# Side-chain changes in a minibinder against a deazaflavin-dependent oxidoreductase

The target is a deazaflavin-dependent oxidoreductase of the nitroreductase family, from Actinomycetes.

Target sequence: MTAELPPRLARMSRVPLRLLTWGLPMPPLVLLVTRGRRSGRQRVAPVALLRHDGREWLVAPFGETAWVLNARADAEATLRRGRRTRAVRLVEVDDVRKPEILLAYRRRFRLIPFVREAFGAHPREGVAAFGREGARHPVFRIEP

Starting binder sequence: GRYKEIDKEDLEAQLAYFAALNALNGYMEILAKAGLEGSEPFKDAARMYSELMRAYLRNFDID

Backbone model:
Amino acid sequence: MTAELPPRLARMSRVPLRLLTWGLPMPPLVLLVTRGRRSGRQRVAPVALLRHDGREWLVAPFGETAWVLNARADAEATLRRGRRTRAVRLVEVDDVRKPEILLAYRRRFRLIPFVREAFGAHPREGVAAFGREGARHPVFRIEP
Amino acid sequence: GRYKEIDKEDLEAQLAYFAALNALNGYMEILAKAGLEGSEPFKDAARMYSELMRAYLRNFDID
């Protein structure tokens, strides 16, 4: 099945892909590579890498998408930014720690349209308000 | 290895989505820094970002 891009964005996607695959020096999205839990095939997904409290985190704003289910089945993954890759383990965060991480994510990526829409709580309501978001948004800590 | 290789055509298509999303985000960041977060160009970029992400998930959110 061939992916379809909106016509205007399809023209933009003809920009040299080689430059785009060698990394985006300032972009929030990096590639996460997981093992497909059903197929065993390599799967890629765009994820936003959150740095917070001296650690790195991934948040799934859309819930249990494919990369989340794959990471739960096989915690070993690869992060790729351009030519740089690193092997990581994805450790899912329990509900107790999630509100702080979700608030940090919501603040850091506030310009990404679906981030604003994914959270019912607003940052001005404080950390405790993000407790009600936890079940909707899996969170993983990235470990070496 | 540990995985079967990804289809080359599928990877290239996904990288195109990824690049476009990052470019739109960079553009929105520049506009926001210039005080234009409510402007029509910003709203256009945000709408395109949302459309592109939805198309990506429809096509590539598999196993």

All structures and binding effects described here are computed predictions rather than measurements.

## The terminal segments and neighbouring helices

The first variant changes binder Asn59 and Asp63 to Ala and is predicted to be tolerated. Asn59 rests against target Ala3, a contact that Ala59 loses. Asp63 forms a salt bridge with target Arg43 and hydrogen bonds to target Arg38 and Ser39, whereas Ala63 makes a backbone hydrogen bond to target Arg37, which may compensate. The starting design remains the parent sequence.

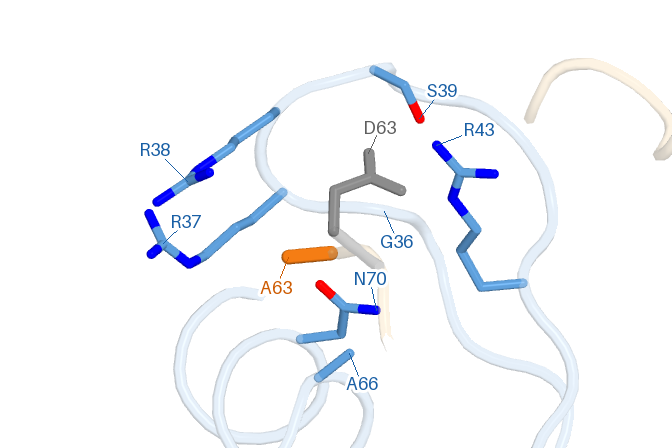
Asp63 to Ala near target Arg37, Ser39 and Arg43, with the old side chain gray, the new one orange and target residues blue. Only one of the repeated predictions is pictured each time, with dashes for its possible hydrogen bonds; the text goes by what most predictions agree on, which may be fewer bonds.

Changing Lys4 to Arg and Leu11 to Tyr leaves predicted binding about the same, and neither change is kept. Arg4 preserves the backbone hydrogen bonds to target Gly40 and Gln42, although its positive charge lies near target Arg41. In the first helix, Tyr11 retains the leucine's contact with target Val44 and adds a hydrogen bond to target Arg80.

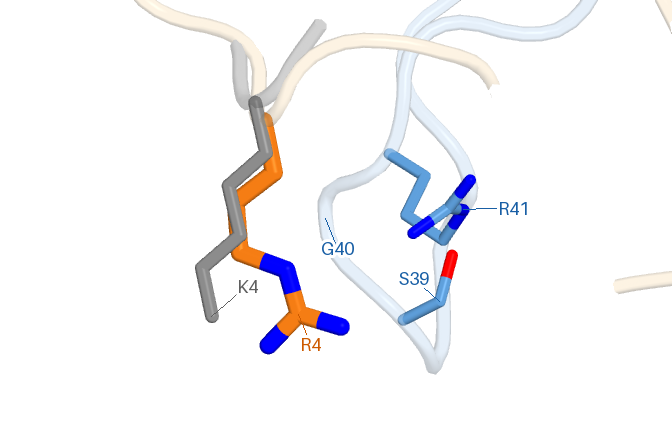
Lys4 to Arg beside target Ser39, Gly40 and Arg41.

A variant with Leu11 to Val is predicted to bind worse. The shorter side chain no longer holds contact with target Val44. Since leucine and tyrosine both reach this strand residue, length probably matters here.

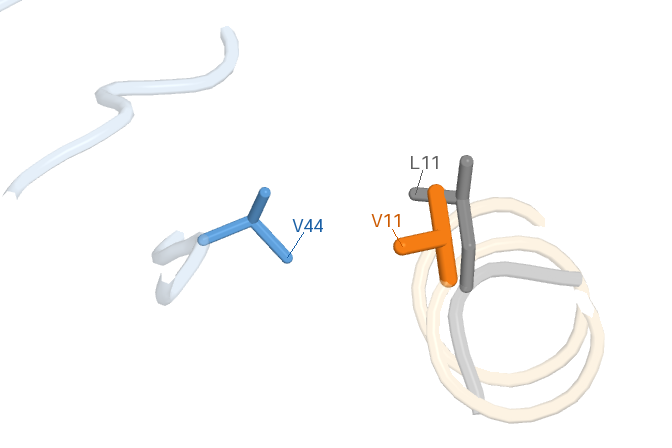
Leu11 to Val with target Val44.

Together, Phe60 to Leu and Asp61 to Tyr are predicted to be severely damaging. In the parent sequence, Asp61 lies against target Thr65 and Ala66 and hydrogen bonds to the latter's backbone, while Phe60 has no consistent target partner. The variant cannot be placed reliably on the target, so its contacts offer no explanation.

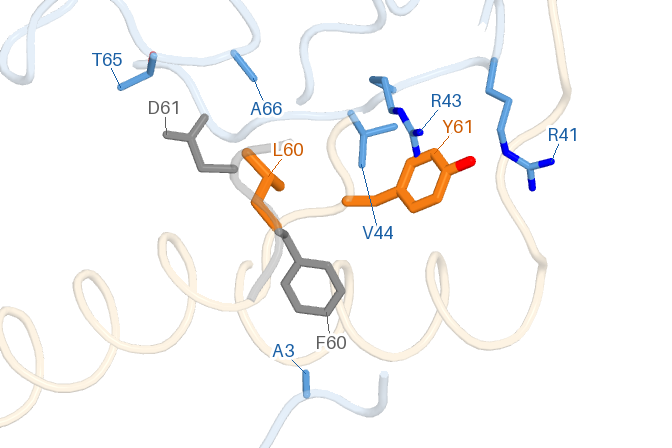
Phe60 to Leu and Asp61 to Tyr, overlaid on the parent pose near target Arg43, Thr65 and Ala66.

Met53 to Lys, in the second helix, is predicted to be damaging. Both side chains contact target Phe62 and Phe114, but an aromatic patch probably accommodates nonpolar methionine more readily than a charged amine. Nearby, binder Tyr49 loses target Pro113, and binder Leu52 loses target Leu9.

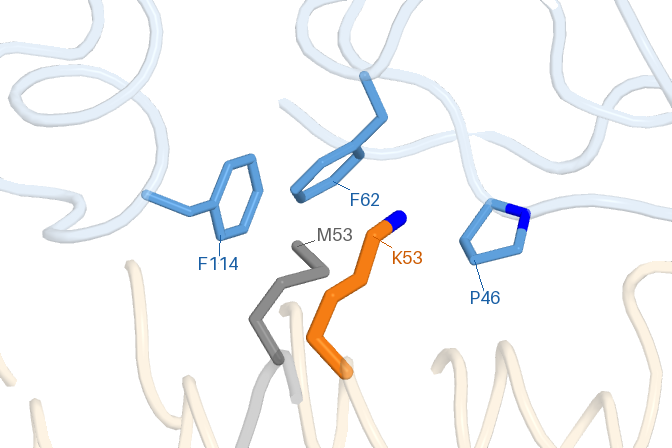
Met53 to Lys beside target Phe62 and Phe114.

With Met28 to Val and Asp61 to Tyr, the design is predicted to bind far worse. Met28 originally meets target Pro113, and Asp61 meets the target around Ala66, but no trustworthy arrangement emerges for the variant. The recurrence of Tyr61 casts suspicion on it without separating it from the accompanying changes.

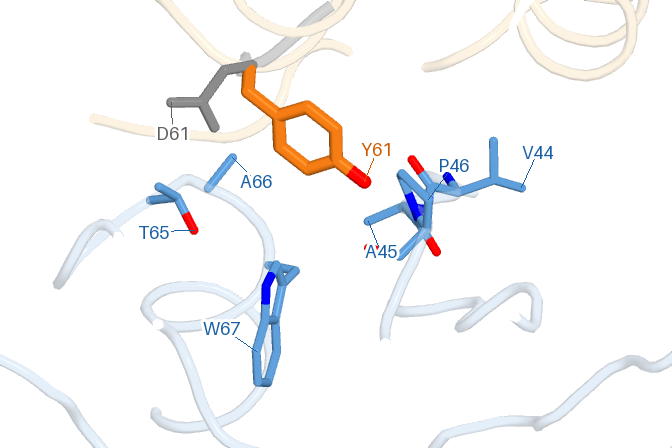
Asp61 to Tyr, superimposed on the parent pose near target Thr65, Ala66 and Trp67.

Pairing Tyr56 to His with Asp61 to Arg is predicted to be strongly damaging. His56 still contacts target Pro46 but lacks the tyrosine's hydrogen bond to the backbone of target Val44. Arg61 leaves target Thr65 and Ala66 and only grazes the like-charged target Arg43. Either change could account for the outcome.

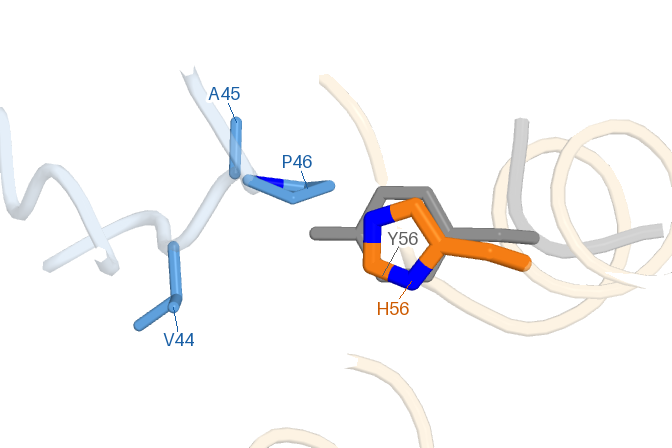
Tyr56 to His beside target Val44, Ala45 and Pro46.

On its own, Phe60 to Gln gives a variant predicted to bind much worse. Phe60 has no persistent target contact and Gln60 merely brushes target Ala66, so direct contacts explain little. Binder Leu11, Glu29 and Tyr49 all lose contacts, suggesting that the ring may support the binder's own structure.

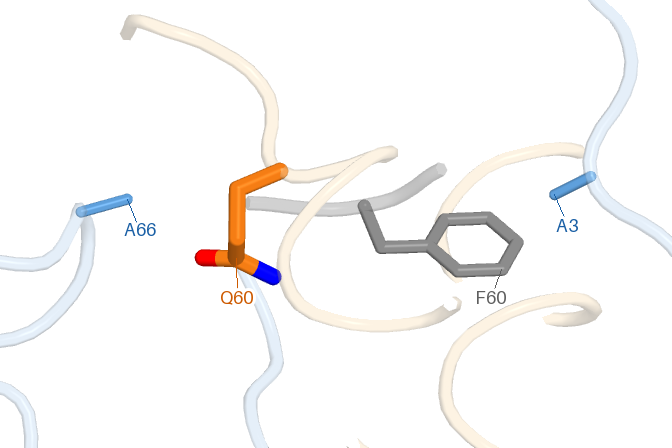
Phe60 to Gln near target Ala3 and Ala66.

## The N-terminal loop and the helical faces

The combination of Tyr3 to Trp and Ala20 to Gln is predicted to be advantageous. Trp3 keeps the tyrosine's contacts with target Thr34, Arg35 and Gln42 and extends to target Val33, Glu76 and Ala77, its larger ring covering more of the strands. Gln20 reaches target Ser13, where alanine had no regular partner. The benefit cannot be assigned to either change alone, and both enter the new parent sequence.

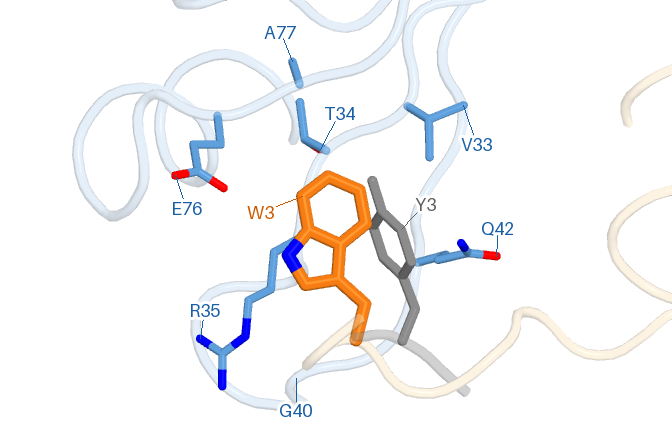
Tyr3 to Trp among target Val33, Arg35, Gln42 and Glu76.

Glu5 to Ile with Ala46 to Asn is predicted to be highly damaging. Ile5 loses the hydrogen bond from its backbone to target Arg41, and adjacent Lys4 loses its backbone pairing with target Gly40. Asn46 keeps the alanine's contact with target Pro113 and adds a hydrogen bond to target Arg116, but binder Met28 parts from that proline. Disturbance at either site could be responsible.

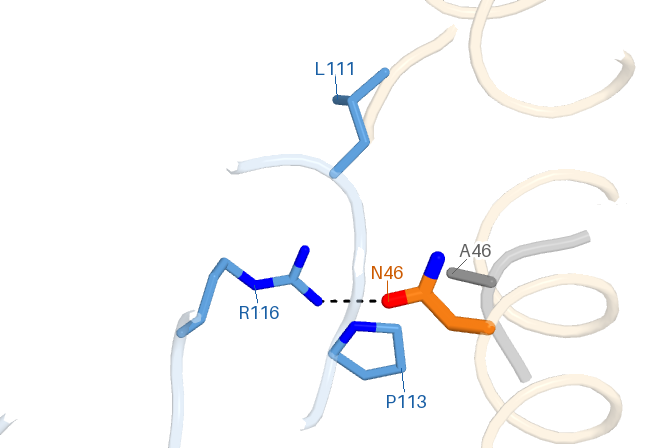
Ala46 to Asn near target Leu111, Pro113 and Arg116.

Shortening Ile30 to Val is predicted to be tolerated, though it is not carried forward. Isoleucine only skims target Leu24, so the lack of a lasting contact from valine presumably costs little.

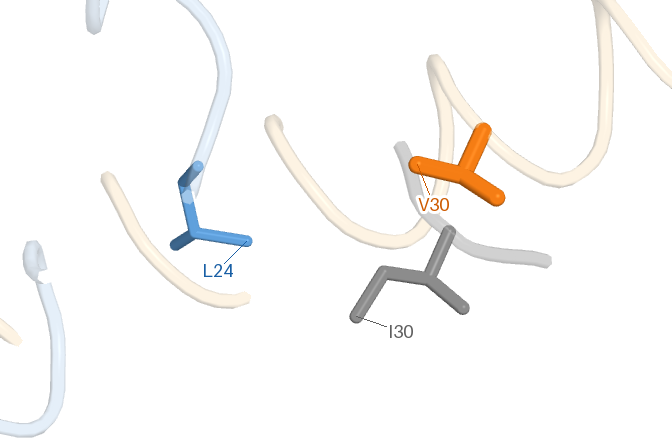
Ile30 to Val with target Leu24.

The variant carrying Leu21 to Phe is predicted to bind better and becomes the parent sequence. Both residues contact target Leu29, and the broader ring may fit this nonpolar loop residue more fully. Elsewhere, binder Ser50 gains a hydrogen bond to target Glu117 while binder Leu15 loses target Leu31, so the cause need not be wholly local.

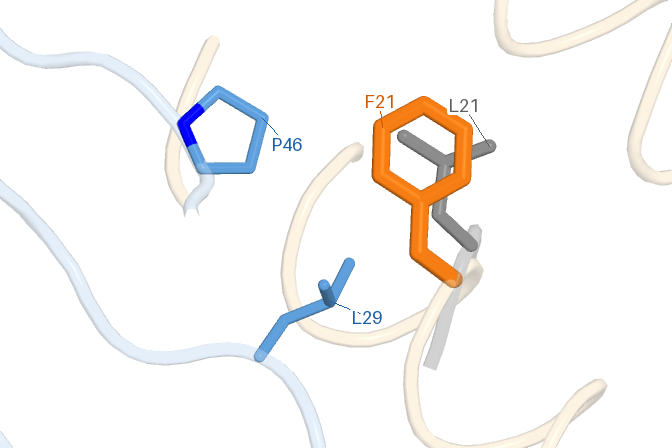
Leu21 to Phe near target Leu29 and Pro46.

Changing Lys4 to Pro is predicted to be damaging. Lys4 hydrogen bonds to the backbone of target Ser39, Gly40 and Gln42, whereas Pro4 retains only a faint contact with the last of these. Binder Glu5 also loses its bond to target Arg41. Proline lacks an amide hydrogen and restricts the chain, which probably hinders this strand-like pairing.

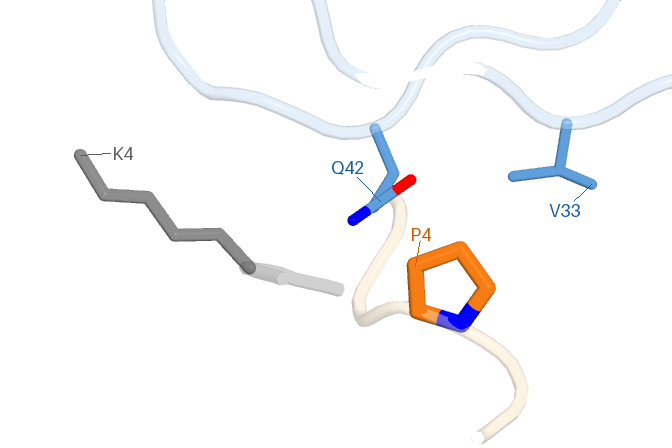
Lys4 to Pro near target Val33 and Gln42, with the parent binder overlaid on the variant's pose.

For Met28 to Lys, the prediction is much worse binding. Lysine maintains the contact with target Pro113 and adds a hydrogen bond to the backbone of target Leu111, while the bond between binder Ser50 and target Glu117 disappears. The cost of placing a charge against this nonpolar stretch may outweigh the new bond.

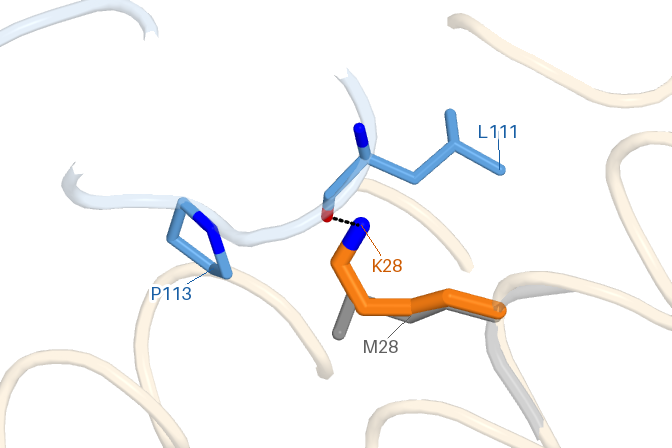
Met28 to Lys beside target Leu111 and Pro113.

Asn25 to Phe is predicted to be severely damaging. The ring keeps the asparagine's contact with target Pro28 and also reaches target Ile112. However, binder Met28 loses target Pro113 and binder Ser50 loses target Glu117, suggesting that the added bulk unsettles the surrounding fit.

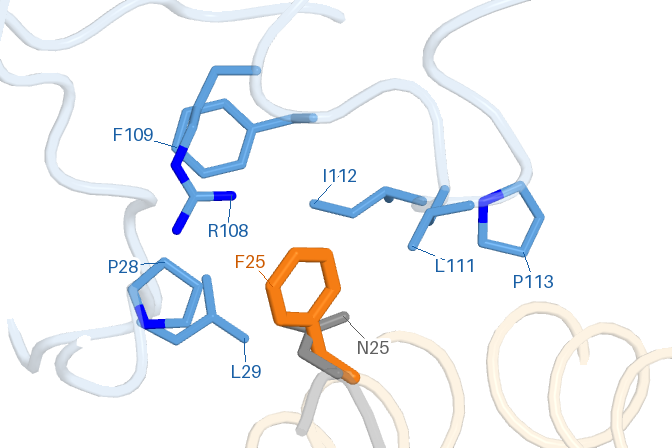
Asn25 to Phe among target Pro28, Ile112 and Pro113.

Changing Tyr27 to Glu is predicted to be neutral, and the parent sequence is retained. Neither residue consistently engages the target, which may explain why a charge is acceptable here, directly beside binder Met28.

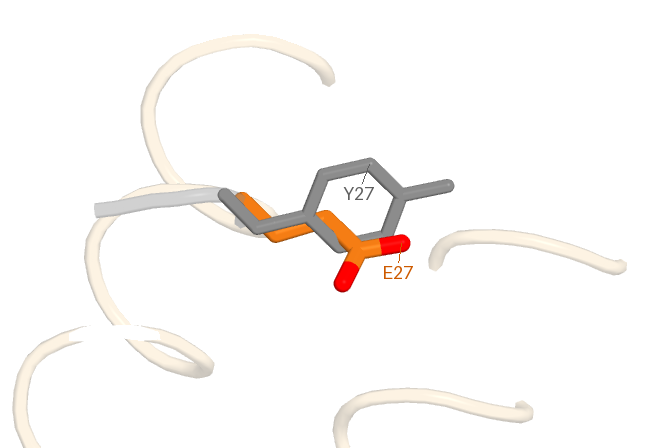
Tyr27 to Glu, with no target residue near enough to appear.

## The target strand from Gly40 to Val44

A variant combining Lys4 to Pro with Asp10 to Glu is predicted to bind worse. Glu10 forms a salt bridge with target Arg43 that aspartate did not make. Pro4 here keeps a backbone hydrogen bond to target Gln42, but the bonds to target Ser39 and Gly40 are lost. Incomplete pairing again seems likely, given the outcome for proline alone.

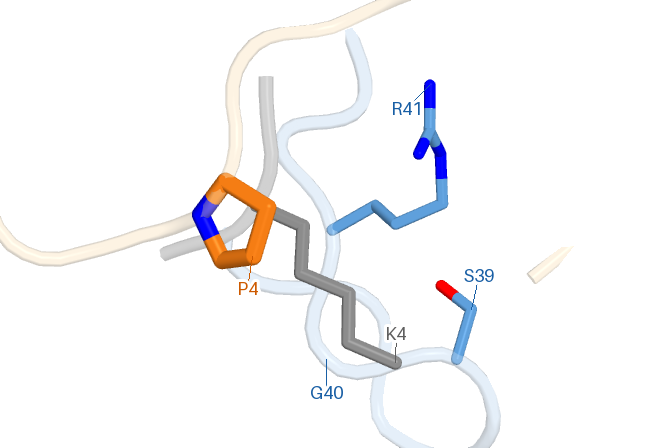
Lys4 to Pro beside target Ser39, Gly40 and Arg41.

Gln14 to Asp is predicted to be very damaging. Glutamine lies against target Val44, which the shorter, charged aspartate scarcely reaches. The binder shifts, and its Leu11, Asn22 and Asn25 lose target Val44, Pro27 and Pro28, respectively. Gln14 may therefore help to position the first helix.

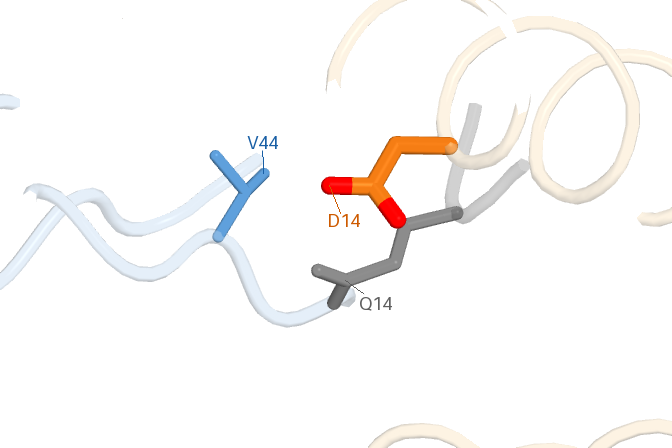
Gln14 to Asp with target Val44.

With Gln14 to Leu, the design is predicted to bind far worse. Leucine still touches target Val44, yet binder Leu11 loses that residue and binder Phe18 loses target Pro46. A nonpolar contact alone appears insufficient, and both substitutions suggest that this position suits glutamine's combination of length and a neutral polar tip.

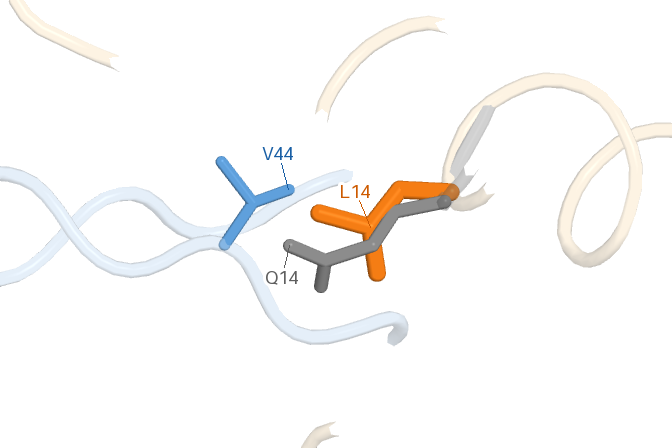
Gln14 to Leu with target Val44.

## The interface as a whole

The best design carries Tyr3 to Trp, Ala20 to Gln and Leu21 to Phe. It is predicted to bind far better than the starting design, and its interface is modelled with confidence.

Final binder sequence: GRWKEIDKEDLEAQLAYFAQFNALNGYMEILAKAGLEGSEPFKDAARMYSELMRAYLRNFDID

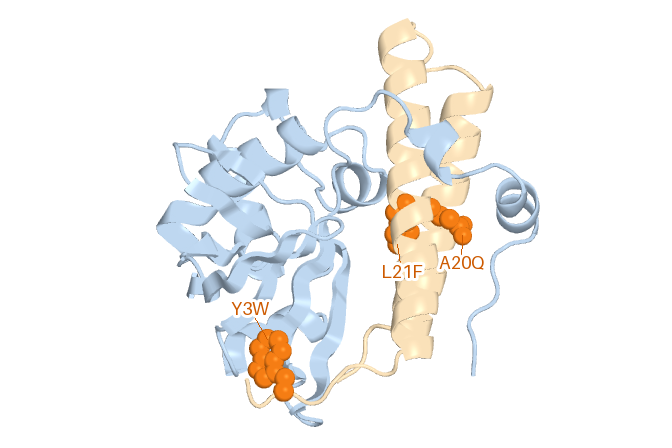
The final complex, with the target pale blue, the binder pale orange and side chains that differ from the start as orange spheres.

Along the target strands, the predictions favor a binder loop able to pair through its backbone at positions 4 and 5, preceded by a large aromatic residue at position 3, although the benefit of Trp3 appears only alongside Gln20. Target Val44 is best served by a residue with at least leucine's reach at binder position 11 and by glutamine at 14, with binder Phe18 and Tyr56 completing the modelled contact.

On the target's nonpolar patches, the predictions favor uncharged partners: binder Phe21 against target Leu29, the compact binder Asn25 against target Pro28, binder Met28 against target Pro113, and binder Met53 against target Phe62 and Phe114. They also support retaining binder Phe60 and, less certainly, Tyr56 and Asp61, which are never changed alone.

Binder positions 27, 30, 59 and 63 accept the substitutions tried. The changes to avoid, as predicted, are proline at 4, valine at 11, aspartate or leucine at 14, a bulky ring at 25, lysine at 28 or 53, and glutamine at 60, even where the new side chain gains a contact of its own.